# Side-chain swaps in a nanobody designed against a Lactobacillales glyoxalase

The target was a glyoxalase from Lactobacillales, possibly a single domain of the protein. Its site combined β-strands, a helix and adjoining loops.

Target sequence: MKKTEIAIFLTLNGKANEAIEFYQTLFNGDLLFKITNKEFKERMNPTIEIPKEEEAFISHSILMIGNLQLQIADNPVYPSMTFVEGTTMSFSVLTKNIGEAQTLYEDIVAYKDTVILQEPTTNEFADFYAIVKDPYGVIIQLTNEREADPSKKGNQ

Starting binder, a 119-residue nanobody: QVQLVESGGGLVQAGGSLRLSCAASGYIRYFIAMGWYRQAPGKERELVAGIKIARGIPYYADSVKGRFTISRDNAKNTVYLQMNSLKPEDTAVYYCAALAVDDEIEDYWGQGTQVTVSS

Predicted structure:
């Protein structure tokens, strides 16, 4: 019996193909497919007019990161809403060890337009905690959670 | 095995209406788009209408805009084509098509259903 699942859909404004490569490389993702506006026209809708500069824009894509389905496209999904970057949602990246978290942090902050919101630190739950806004406007929280140990409680 | 099965074709007088349906069966990982194409004798197959799954926005050939409406039953992987104000030039075999992902992006086609519009 099929269960209800949640996927993430990123609507980007011309940067979807770059973002697919970024997340695929960063998280070792498995690209199920991507289809450009030009390819979709040729295969399904020859009636659409596509500006030349938008031919390579992504009509739809699905990138698997483990069991997470990440869908990425360039076209506006909400025509009655203005495109904005926001803070309501973020990726919570839970790593297996501190070395992995440090490597991911360094890889992301090496990109030109990354904004550091919280430098790596410790907190009550994590031996590594950092927050960045990536080049595509996504807030990423990088966390290596502390092993459960009844004798320890964060800074206490 | 993926199959697209059309129904609803037939003979109708000009000005009349028909409703086509296309049900998809079998395993598909993801549907990108579904739609309808038609082919009259001696002519190339042409787009009639389609719908992109992610946005649910329909698109139409100019020759049918305002007369035909495509819709989808999200629960059943089924698309419908409501054809109103039919004209003799709408006479064709109508094919359901899907662009979908199994292992790779694949095109799927139904067997077709005849629509005949008499004067």
């Amino acid at each position: 019996m099929k269960k209800t699942e949640i996927a993430i859909f990123l609507t980007l404004n011309g940067k979807a193909n770059e973002a697919i490569e970024f997340y695929q490389t960063l998280f070792n993702g498995d690209l199920l497919f991507k289809i450009t506006n030009k390819e979709f026209k040729e295969r399904m809708n020859p009636t659409i007019e596509i500006p030349k500069e938008e031919e390579a824009f992504i009509s739809h894509s699905i990138l698997m990161i483990g069991n997470l389905q990440l869908q990425i496209a360039d076209n506006p999904v909400y025509p009655s809403m203005t495109f904005v970057e926001g803070t309501t949602m973020s990726f919570s990246v839970l790593t297996k060890n501190i070395g992995e978290a440090q490597t991911l942090y360094e890889d992301i902050v090496a990109y030109k337009d990354t904004v550091i919101l919280q430098e790596p630190t410790t907190n009550e739950f994590a031996d590594f905690y950092a927050i960045v806004k990536d080049p595509y406007g996504v807030i990423i929280q990088l966390t290596n959670e502390r092993e459960a140990d009844p004798s320890k409680k964060g800074n206490q | 095995q993926v199959q697209l099965v059309e129904s609803g074709g037939g003979l109708v007088q000009a000005g009349g209406s028909l409703r086509l349906s296309c049900a998809a069966s079998g395993y598909i990982r993801y549907f990108i788009a579904m739609g309808w194409y038609r082919q009259a004798p001696g002519k190339e197959r042409e787009l009639v209408a389609g719908i992109k799954i992610a946005r649910g926005i329909p698109y139409y050939a100019d020759s049918v805009k305002g007369r035909f409406t495509i819709s989808r039953d999200n629960a059943k992987n089924t698309v419908y084509l409501q054809m109103n104000s039919l004209k003799p030039e709408d006479t064709a075999v109508y094919y359901c098509a899907a662009l979908a992902v199994d292992d790779e992006i694949e095109d799927y086609w139904g067997q077709g259903t005849q629509v005949t519009v008499s004067s």

All structures and binding effects described here were computed, and none was measured. Numbering runs sequentially along each chain and follows no antibody scheme. Residues belong to the binder unless identified as the target's.

Initially, Tyr30 and Ile32 in CDR1 and Val101 and Ile105 in CDR3 gathered around target Phe33. Ala33, Lys52, Tyr59 and Leu99 met target Phe40, on the helix.

## 1. p.Ile32Leu

Modelled in complex with the target, p.Ile32Leu was seemingly a much weaker binder and was dropped. Ile32 had rested against target Phe33, whereas the mutant could not be placed reliably. Leucine is similarly hydrophobic but branches farther from the backbone, suggesting that shape mattered here.

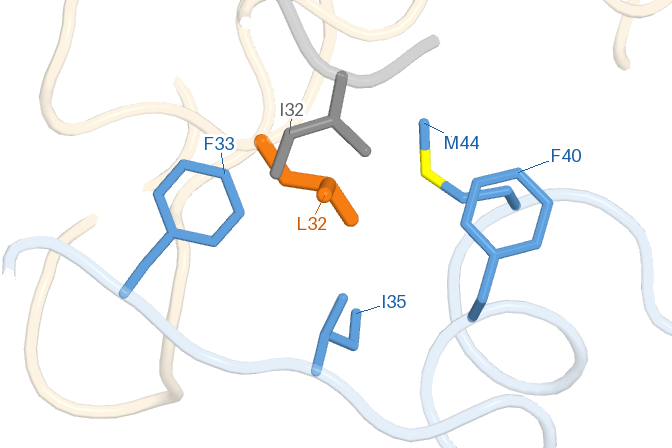
The p.Ile32Leu swap, with the old side chain gray, the new one orange, and target Phe33, Ile35, Phe40 and Met44 blue. Each close-up shows one of several predicted models, with close polar atoms joined by dashes; the description keeps to bonds found in a majority of the models.

## 2. p.Ile105Asp

The p.Ile105Asp mutant showed poorer predicted binding and was set aside. Isoleucine had lain against target Phe33, Ile35 and Arg43, but aspartate found no lasting partner, and contacts shifted elsewhere. A carboxylate may be poorly suited to this partly hydrophobic patch, despite the nearby arginine.

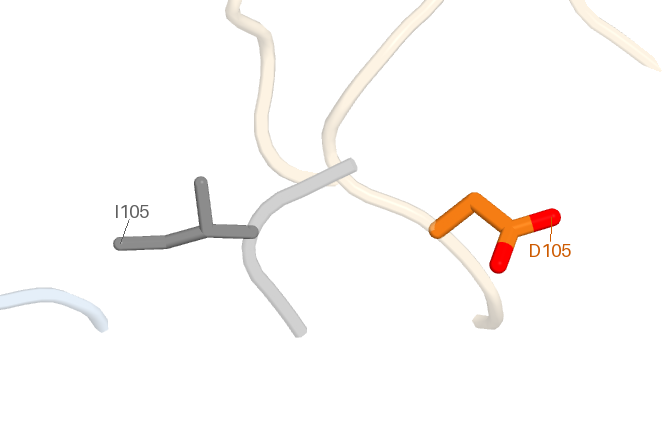
The p.Ile105Asp swap, with the old binder superimposed on the new pose and no target residue near enough to draw.

## 3. p.Arg29Ser

Binding was computed for p.Arg29Ser, which hurt it severely, so arginine stayed. In CDR1, Arg29 had only grazed target Leu32, yet serine left the complex without a dependable arrangement. So marginal a contact did not explain the loss.

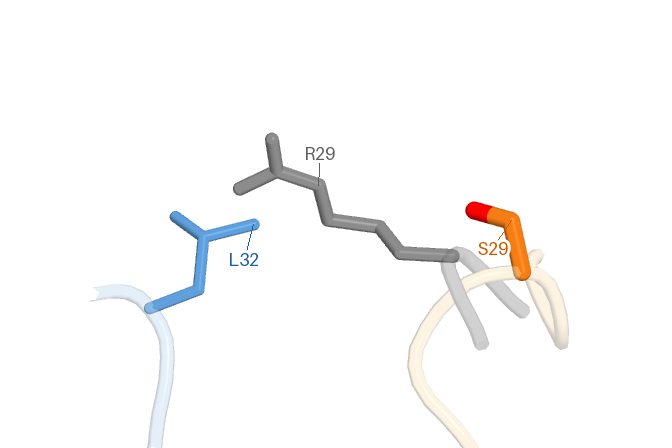
The p.Arg29Ser swap beside target Leu32.

## 4. p.Tyr30Asn

The p.Tyr30Asn swap seemed not to matter for predicted binding and was not adopted. Asparagine kept the contact with target Phe33 but lost that with target Ile62, while Ala54 reached target His60. The large ring appeared dispensable, although the new contact may have compensated.

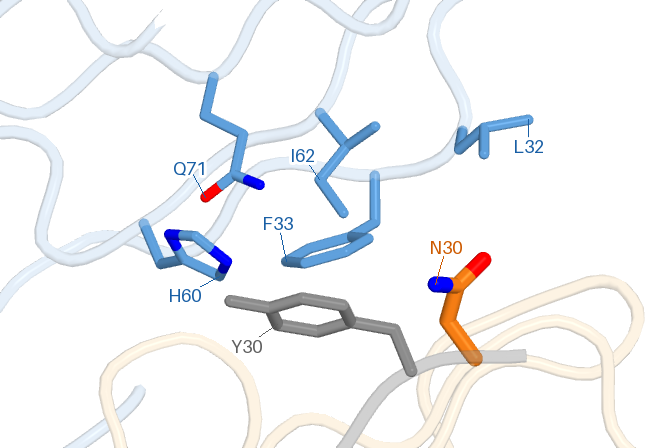
The p.Tyr30Asn swap among target Leu32, Phe33, His60, Ile62 and Gln71.

## 5. p.Ile105Thr

The modelled interaction of p.Ile105Thr kept roughly the strength of the running best, which remained unchanged. Packing against target Phe33, Ile35 and Arg43 gave way to a hydrogen bond from the Thr105 backbone to that arginine. This bond possibly offset the smaller hydrophobic surface.

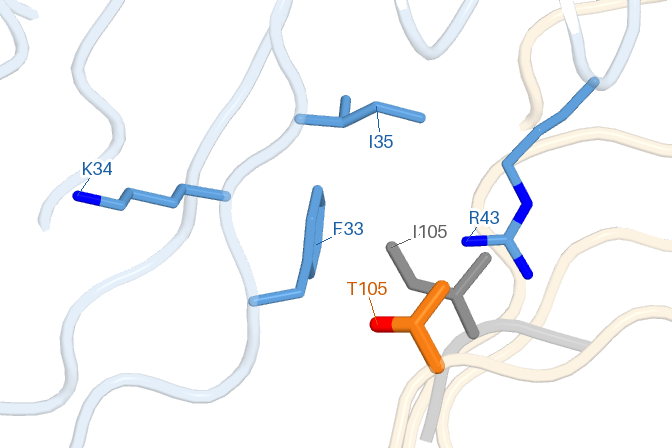
The p.Ile105Thr swap near target Phe33, Lys34, Ile35 and Arg43.

## 6. p.Gly35Val + p.Val101Ile

Taken together, p.Gly35Val + p.Val101Ile appeared to disfavor predicted binding strongly and were discarded. Gly35 in CDR1 had brushed target Met44, and Val101 had leaned on target Phe33. The mutant gave no reliable complex. Both swaps added bulk, so crowding was plausible, but neither could be blamed individually.

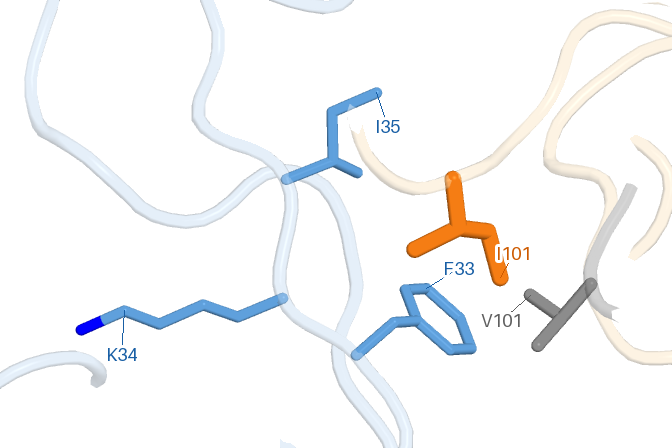
The p.Val101Ile swap, overlaid on the earlier pose, with target Phe33, Lys34 and Ile35.

## 7. p.Arg29Trp

In the modelled complex, p.Arg29Trp was seemingly a far weaker binder and was rejected. Arginine had made only glancing contact with target Leu32, and with tryptophan the binder's placement became uncertain. A large aromatic side chain apparently could not stand in for the flexible cation, for reasons the contacts did not reveal.

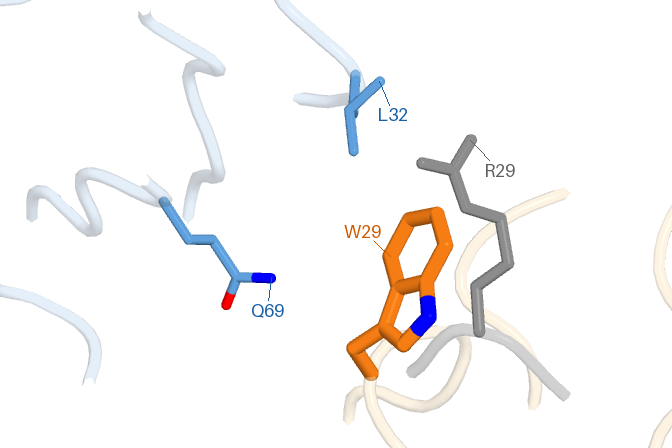
The p.Arg29Trp swap beside target Leu32 and Gln69.

## 8. p.Ile105Val

The p.Ile105Val mutant showed much poorer computed binding, and isoleucine was retained. Ile105 had touched target Phe33, Ile35 and Arg43, but no trustworthy pose emerged with valine. Shortening alone could not account for this, because the similarly sized threonine had been tolerated.

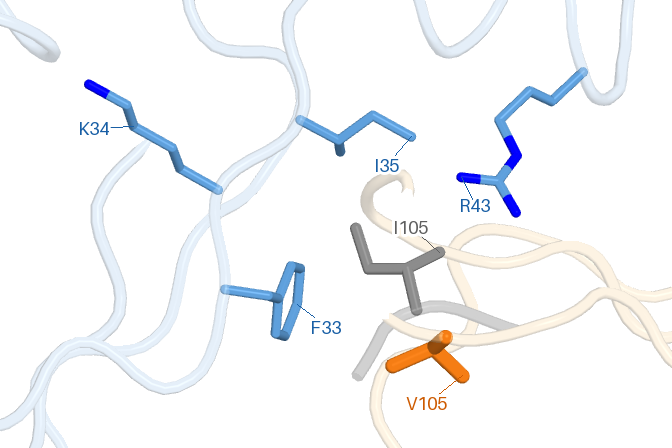
The p.Ile105Val swap, overlaid on the earlier pose, with target Phe33, Lys34, Ile35 and Arg43.

## 9. p.Lys52Ser + p.Tyr59Thr

Binding was predicted for p.Lys52Ser + p.Tyr59Thr, which hurt it greatly and were not kept. Both original CDR2 residues had contacted target Phe40. Lys52 had also hydrogen-bonded to target Ser59, and Tyr59 had met target Asn45. The mutant could not be positioned with confidence. Shorter side chains may have failed to reach these partners, though their separate effects were unresolved.

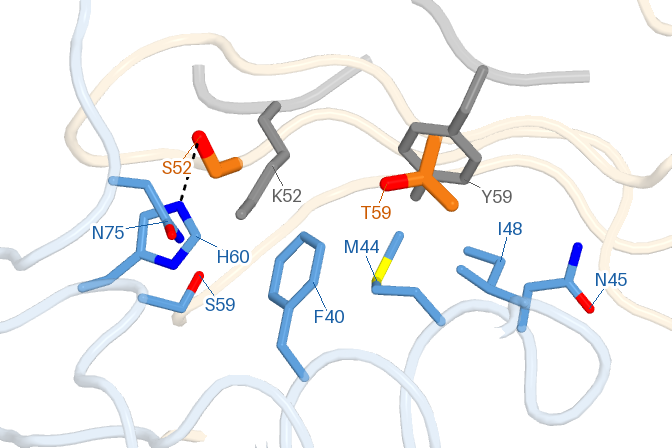
The p.Lys52Ser + p.Tyr59Thr swaps near target Phe40, Met44, Asn45, Ser59 and His60.

## 10. p.Tyr30Phe

The p.Tyr30Phe swap seemed to make little difference to modelled binding, so tyrosine stayed. Phenylalanine held on to target Ile62 but lost target Phe33, the reverse of asparagine. Neither contact, nor the tyrosine hydroxyl, appeared individually essential.

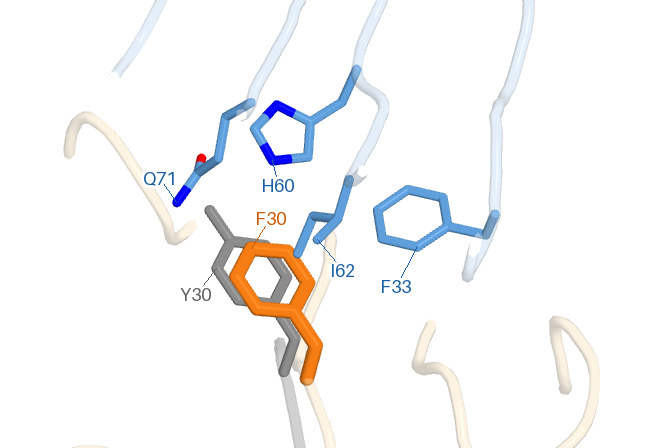
The p.Tyr30Phe swap among target Phe33, His60, Ile62 and Gln71.

## 11. p.Arg55Tyr

The predicted interaction of p.Arg55Tyr gained strength over the running best, and the swap was carried forward. Arg55 in CDR2 had scarcely reached target Val77. Tyrosine settled against target Phe9 and hydrogen-bonded to target His60. A ring bearing a polar group probably suited this mixed aromatic and polar strand surface.

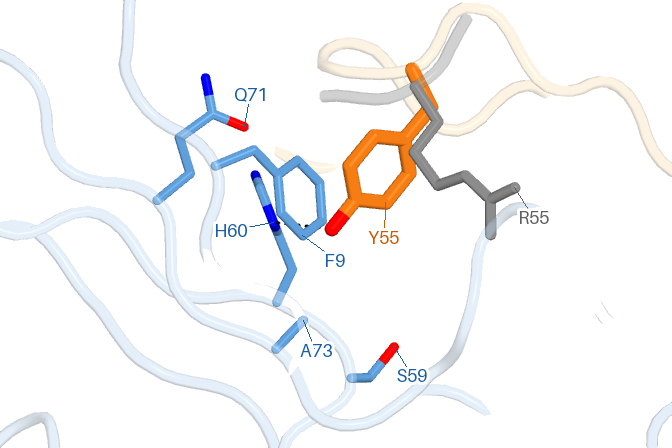
The p.Arg55Tyr swap, with the old binder superimposed on the new pose, near target Phe9, Ser59, His60, Gln71 and Ala73.

## 12. p.Arg29Tyr

Taken on its own, p.Arg29Tyr appeared to disfavor computed binding heavily and was dropped. In the running best, Arg29 now formed a salt bridge with target Asp30 and lay against target Leu32. Tyrosine yielded no dependable pose. A need for positive charge would fit the serine, tryptophan and tyrosine results, although the bridge was not seen in the starting complex.

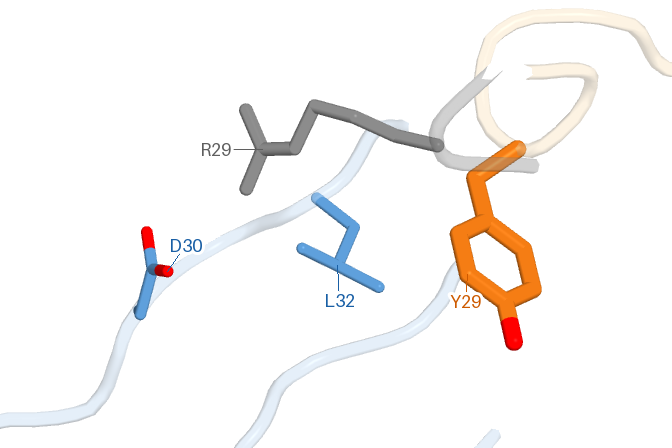
The p.Arg29Tyr swap, overlaid on the earlier pose, with target Asp30 and Leu32.

## 13. p.Leu99Ser + p.Ile105Gln

Modelled with the target, p.Leu99Ser + p.Ile105Gln was seemingly a much weaker binder and was discarded. Ser99 retained target Met44 but lost target Arg43. Gln105 still touched that arginine but gave up the backbone hydrogen bond to it, now present in the running best, along with target Phe33 and Ile35. Reduced hydrophobic coverage by CDR3 was a likely cause, though neither swap was tested alone.

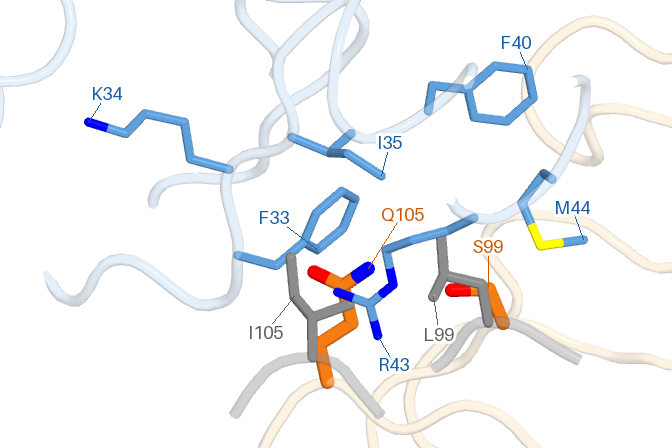
The p.Leu99Ser + p.Ile105Gln swaps near target Phe33, Ile35, Phe40, Arg43 and Met44.

## 14. p.Asp107Asn

The p.Asp107Asn mutant showed better predicted binding and became the running best. In CDR3, a salt bridge to target Arg43 was replaced by hydrogen bonds to both the side chain and backbone of that residue. Leu99 also regained contact with target Phe40. Unlike a carboxylate, an amide can donate as well as accept hydrogen bonds, which may have outweighed the lost charge pair.

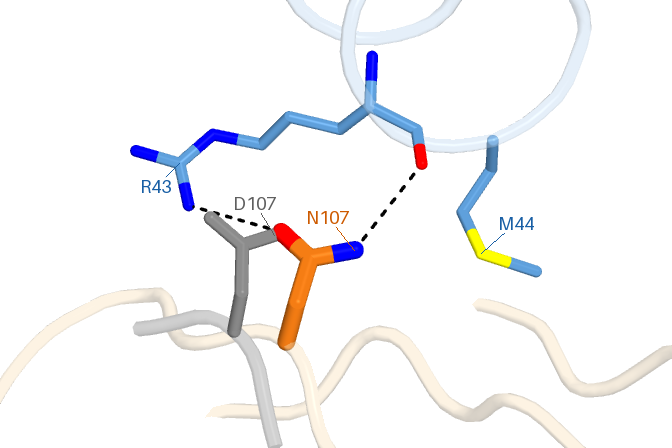
The p.Asp107Asn swap beside target Arg43 and Met44.

## 15. p.Ile105Leu

Binding was modelled for p.Ile105Leu, which neither helped nor hurt appreciably and was not adopted. Leucine stayed against target Arg43 but lost the backbone hydrogen bond and the contacts with target Phe33 and Ile35. Ile32 also parted from target Phe40. The contacts did not explain why these losses were tolerated.

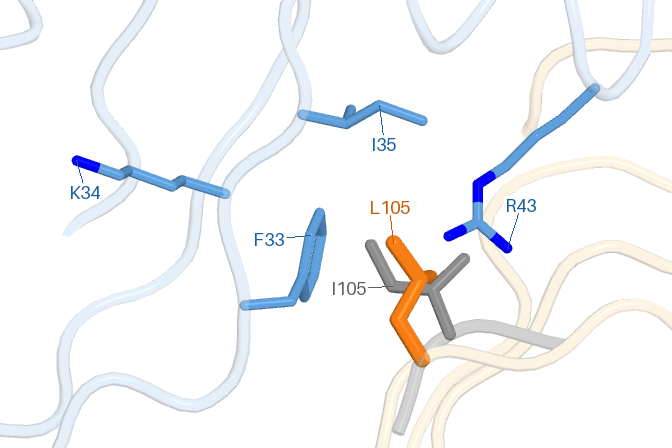
The p.Ile105Leu swap near target Phe33, Lys34, Ile35 and Arg43.

## 16. p.Lys52Asp + p.Ala54Phe

The p.Lys52Asp + p.Ala54Phe pair seemed to help computed binding, and both CDR2 swaps were carried forward. Asp52 remained against target Phe40 and traded the hydrogen bond to target Ser59 for packing and a hydrogen bond with target His60. Where Ala54 had only skimmed target His60 and Gln71, phenylalanine engaged target Phe9, Phe33, His60, Ser61, Ile62 and Gln71.

Elsewhere, Ile32 gained target His60, Leu47 lost target Thr47, and Tyr59 stopped packing against target Phe40 and Met44. The ring plausibly filled vacant space over the strands, but the gain could not be assigned to either swap.

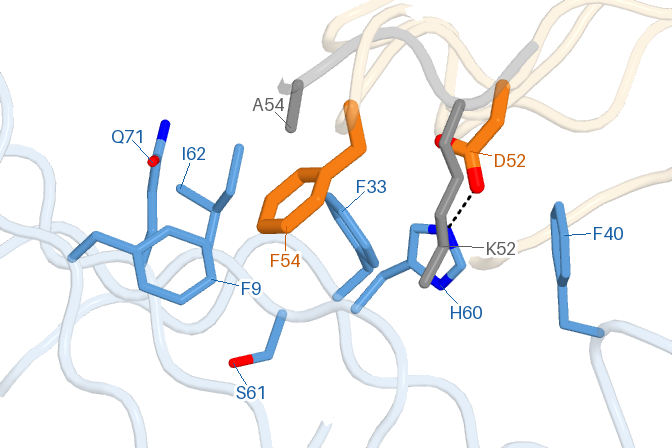
The p.Lys52Asp + p.Ala54Phe swaps among target Phe9, Phe33, Phe40, His60, Ser61, Ile62 and Gln71.

## 17. p.Arg29Ser + p.Tyr55Gly

The predicted interaction of p.Arg29Ser + p.Tyr55Gly lost strength against the running best, which was retained. Neither new residue held a persistent contact. Position 29 lost target Asp30 and Leu32, while position 55 lost target Phe9, His60 and Val77 and a hydrogen bond to the backbone of target Ser59. Phe54 also left target Ile62. Either swap, or both, could have been responsible.

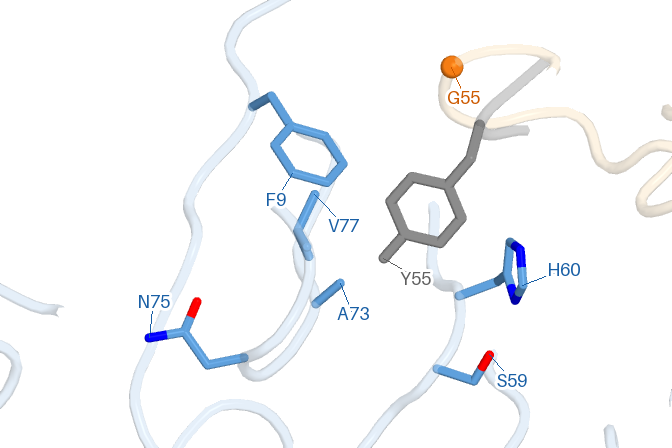
The p.Tyr55Gly swap near target Phe9, Ser59, His60, Ala73, Asn75 and Val77.

## 18. p.Asp52Met

By itself, p.Asp52Met appeared to disfavor modelled binding sharply and was rejected. Methionine preserved contact with target Phe40 but neither packed against nor hydrogen-bonded to target His60. Ile32 also lost that histidine, and Phe54 lost target Ile62. Since lysine and aspartate had each made a hydrogen bond here, a polar group able to reach the target seemed important.

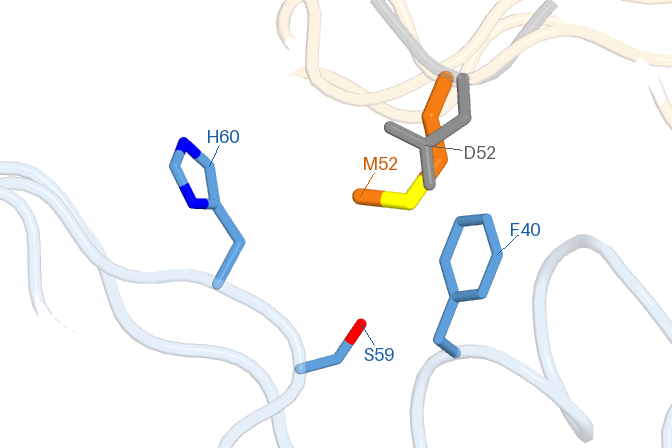
The p.Asp52Met swap beside target Phe40, Ser59 and His60.

## The best design

The best design was mutant 16, carrying p.Lys52Asp + p.Ala54Phe + p.Arg55Tyr + p.Asp107Asn. It was predicted to bind far better than the starting nanobody, with a confidently modelled interface.

Final sequence: QVQLVESGGGLVQAGGSLRLSCAASGYIRYFIAMGWYRQAPGKERELVAGIDIFYGIPYYADSVKGRFTISRDNAKNTVYLQMNSLKPEDTAVYYCAALAVDDEIENYWGQGTQVTVSS

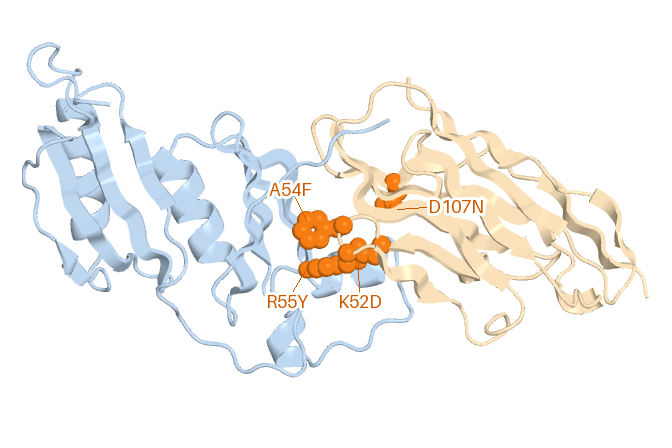
The whole final complex, with the target pale blue, the binder pale orange and side chains differing from the start as orange spheres.

## What the target favored in a binder

On the strands, the predictions favored aromatic CDR2 side chains: Phe54 across target Phe9, Phe33, His60 and Ile62, and Tyr55 combining ring packing with hydrogen bonding. Alongside Phe54, they preferred Asp52, bonded to target His60, over hydrophobic methionine. At the helix, they favored the neutral amide of Asn107 over a salt bridge to target Arg43.

Ile32, Ala33, Leu99, Val101 and Ile105 supplied hydrophobic cover for target Phe33, Phe40 and Met44, while Tyr37 and Tyr59 hydrogen-bonded to the backbone of target Met44. Arginine was preferred at position 29, opposite target Asp30. Position 30 accepted asparagine or phenylalanine, and position 105 accepted threonine or leucine, all without gain.

The predictions argued against replacing Arg29, placing leucine at position 32, or placing aspartate or valine at position 105. They also disfavored three changes tested only as pairs: added bulk at 35 and 101, small hydroxyl side chains at 52 and 59, and polar side chains at 99 and 105.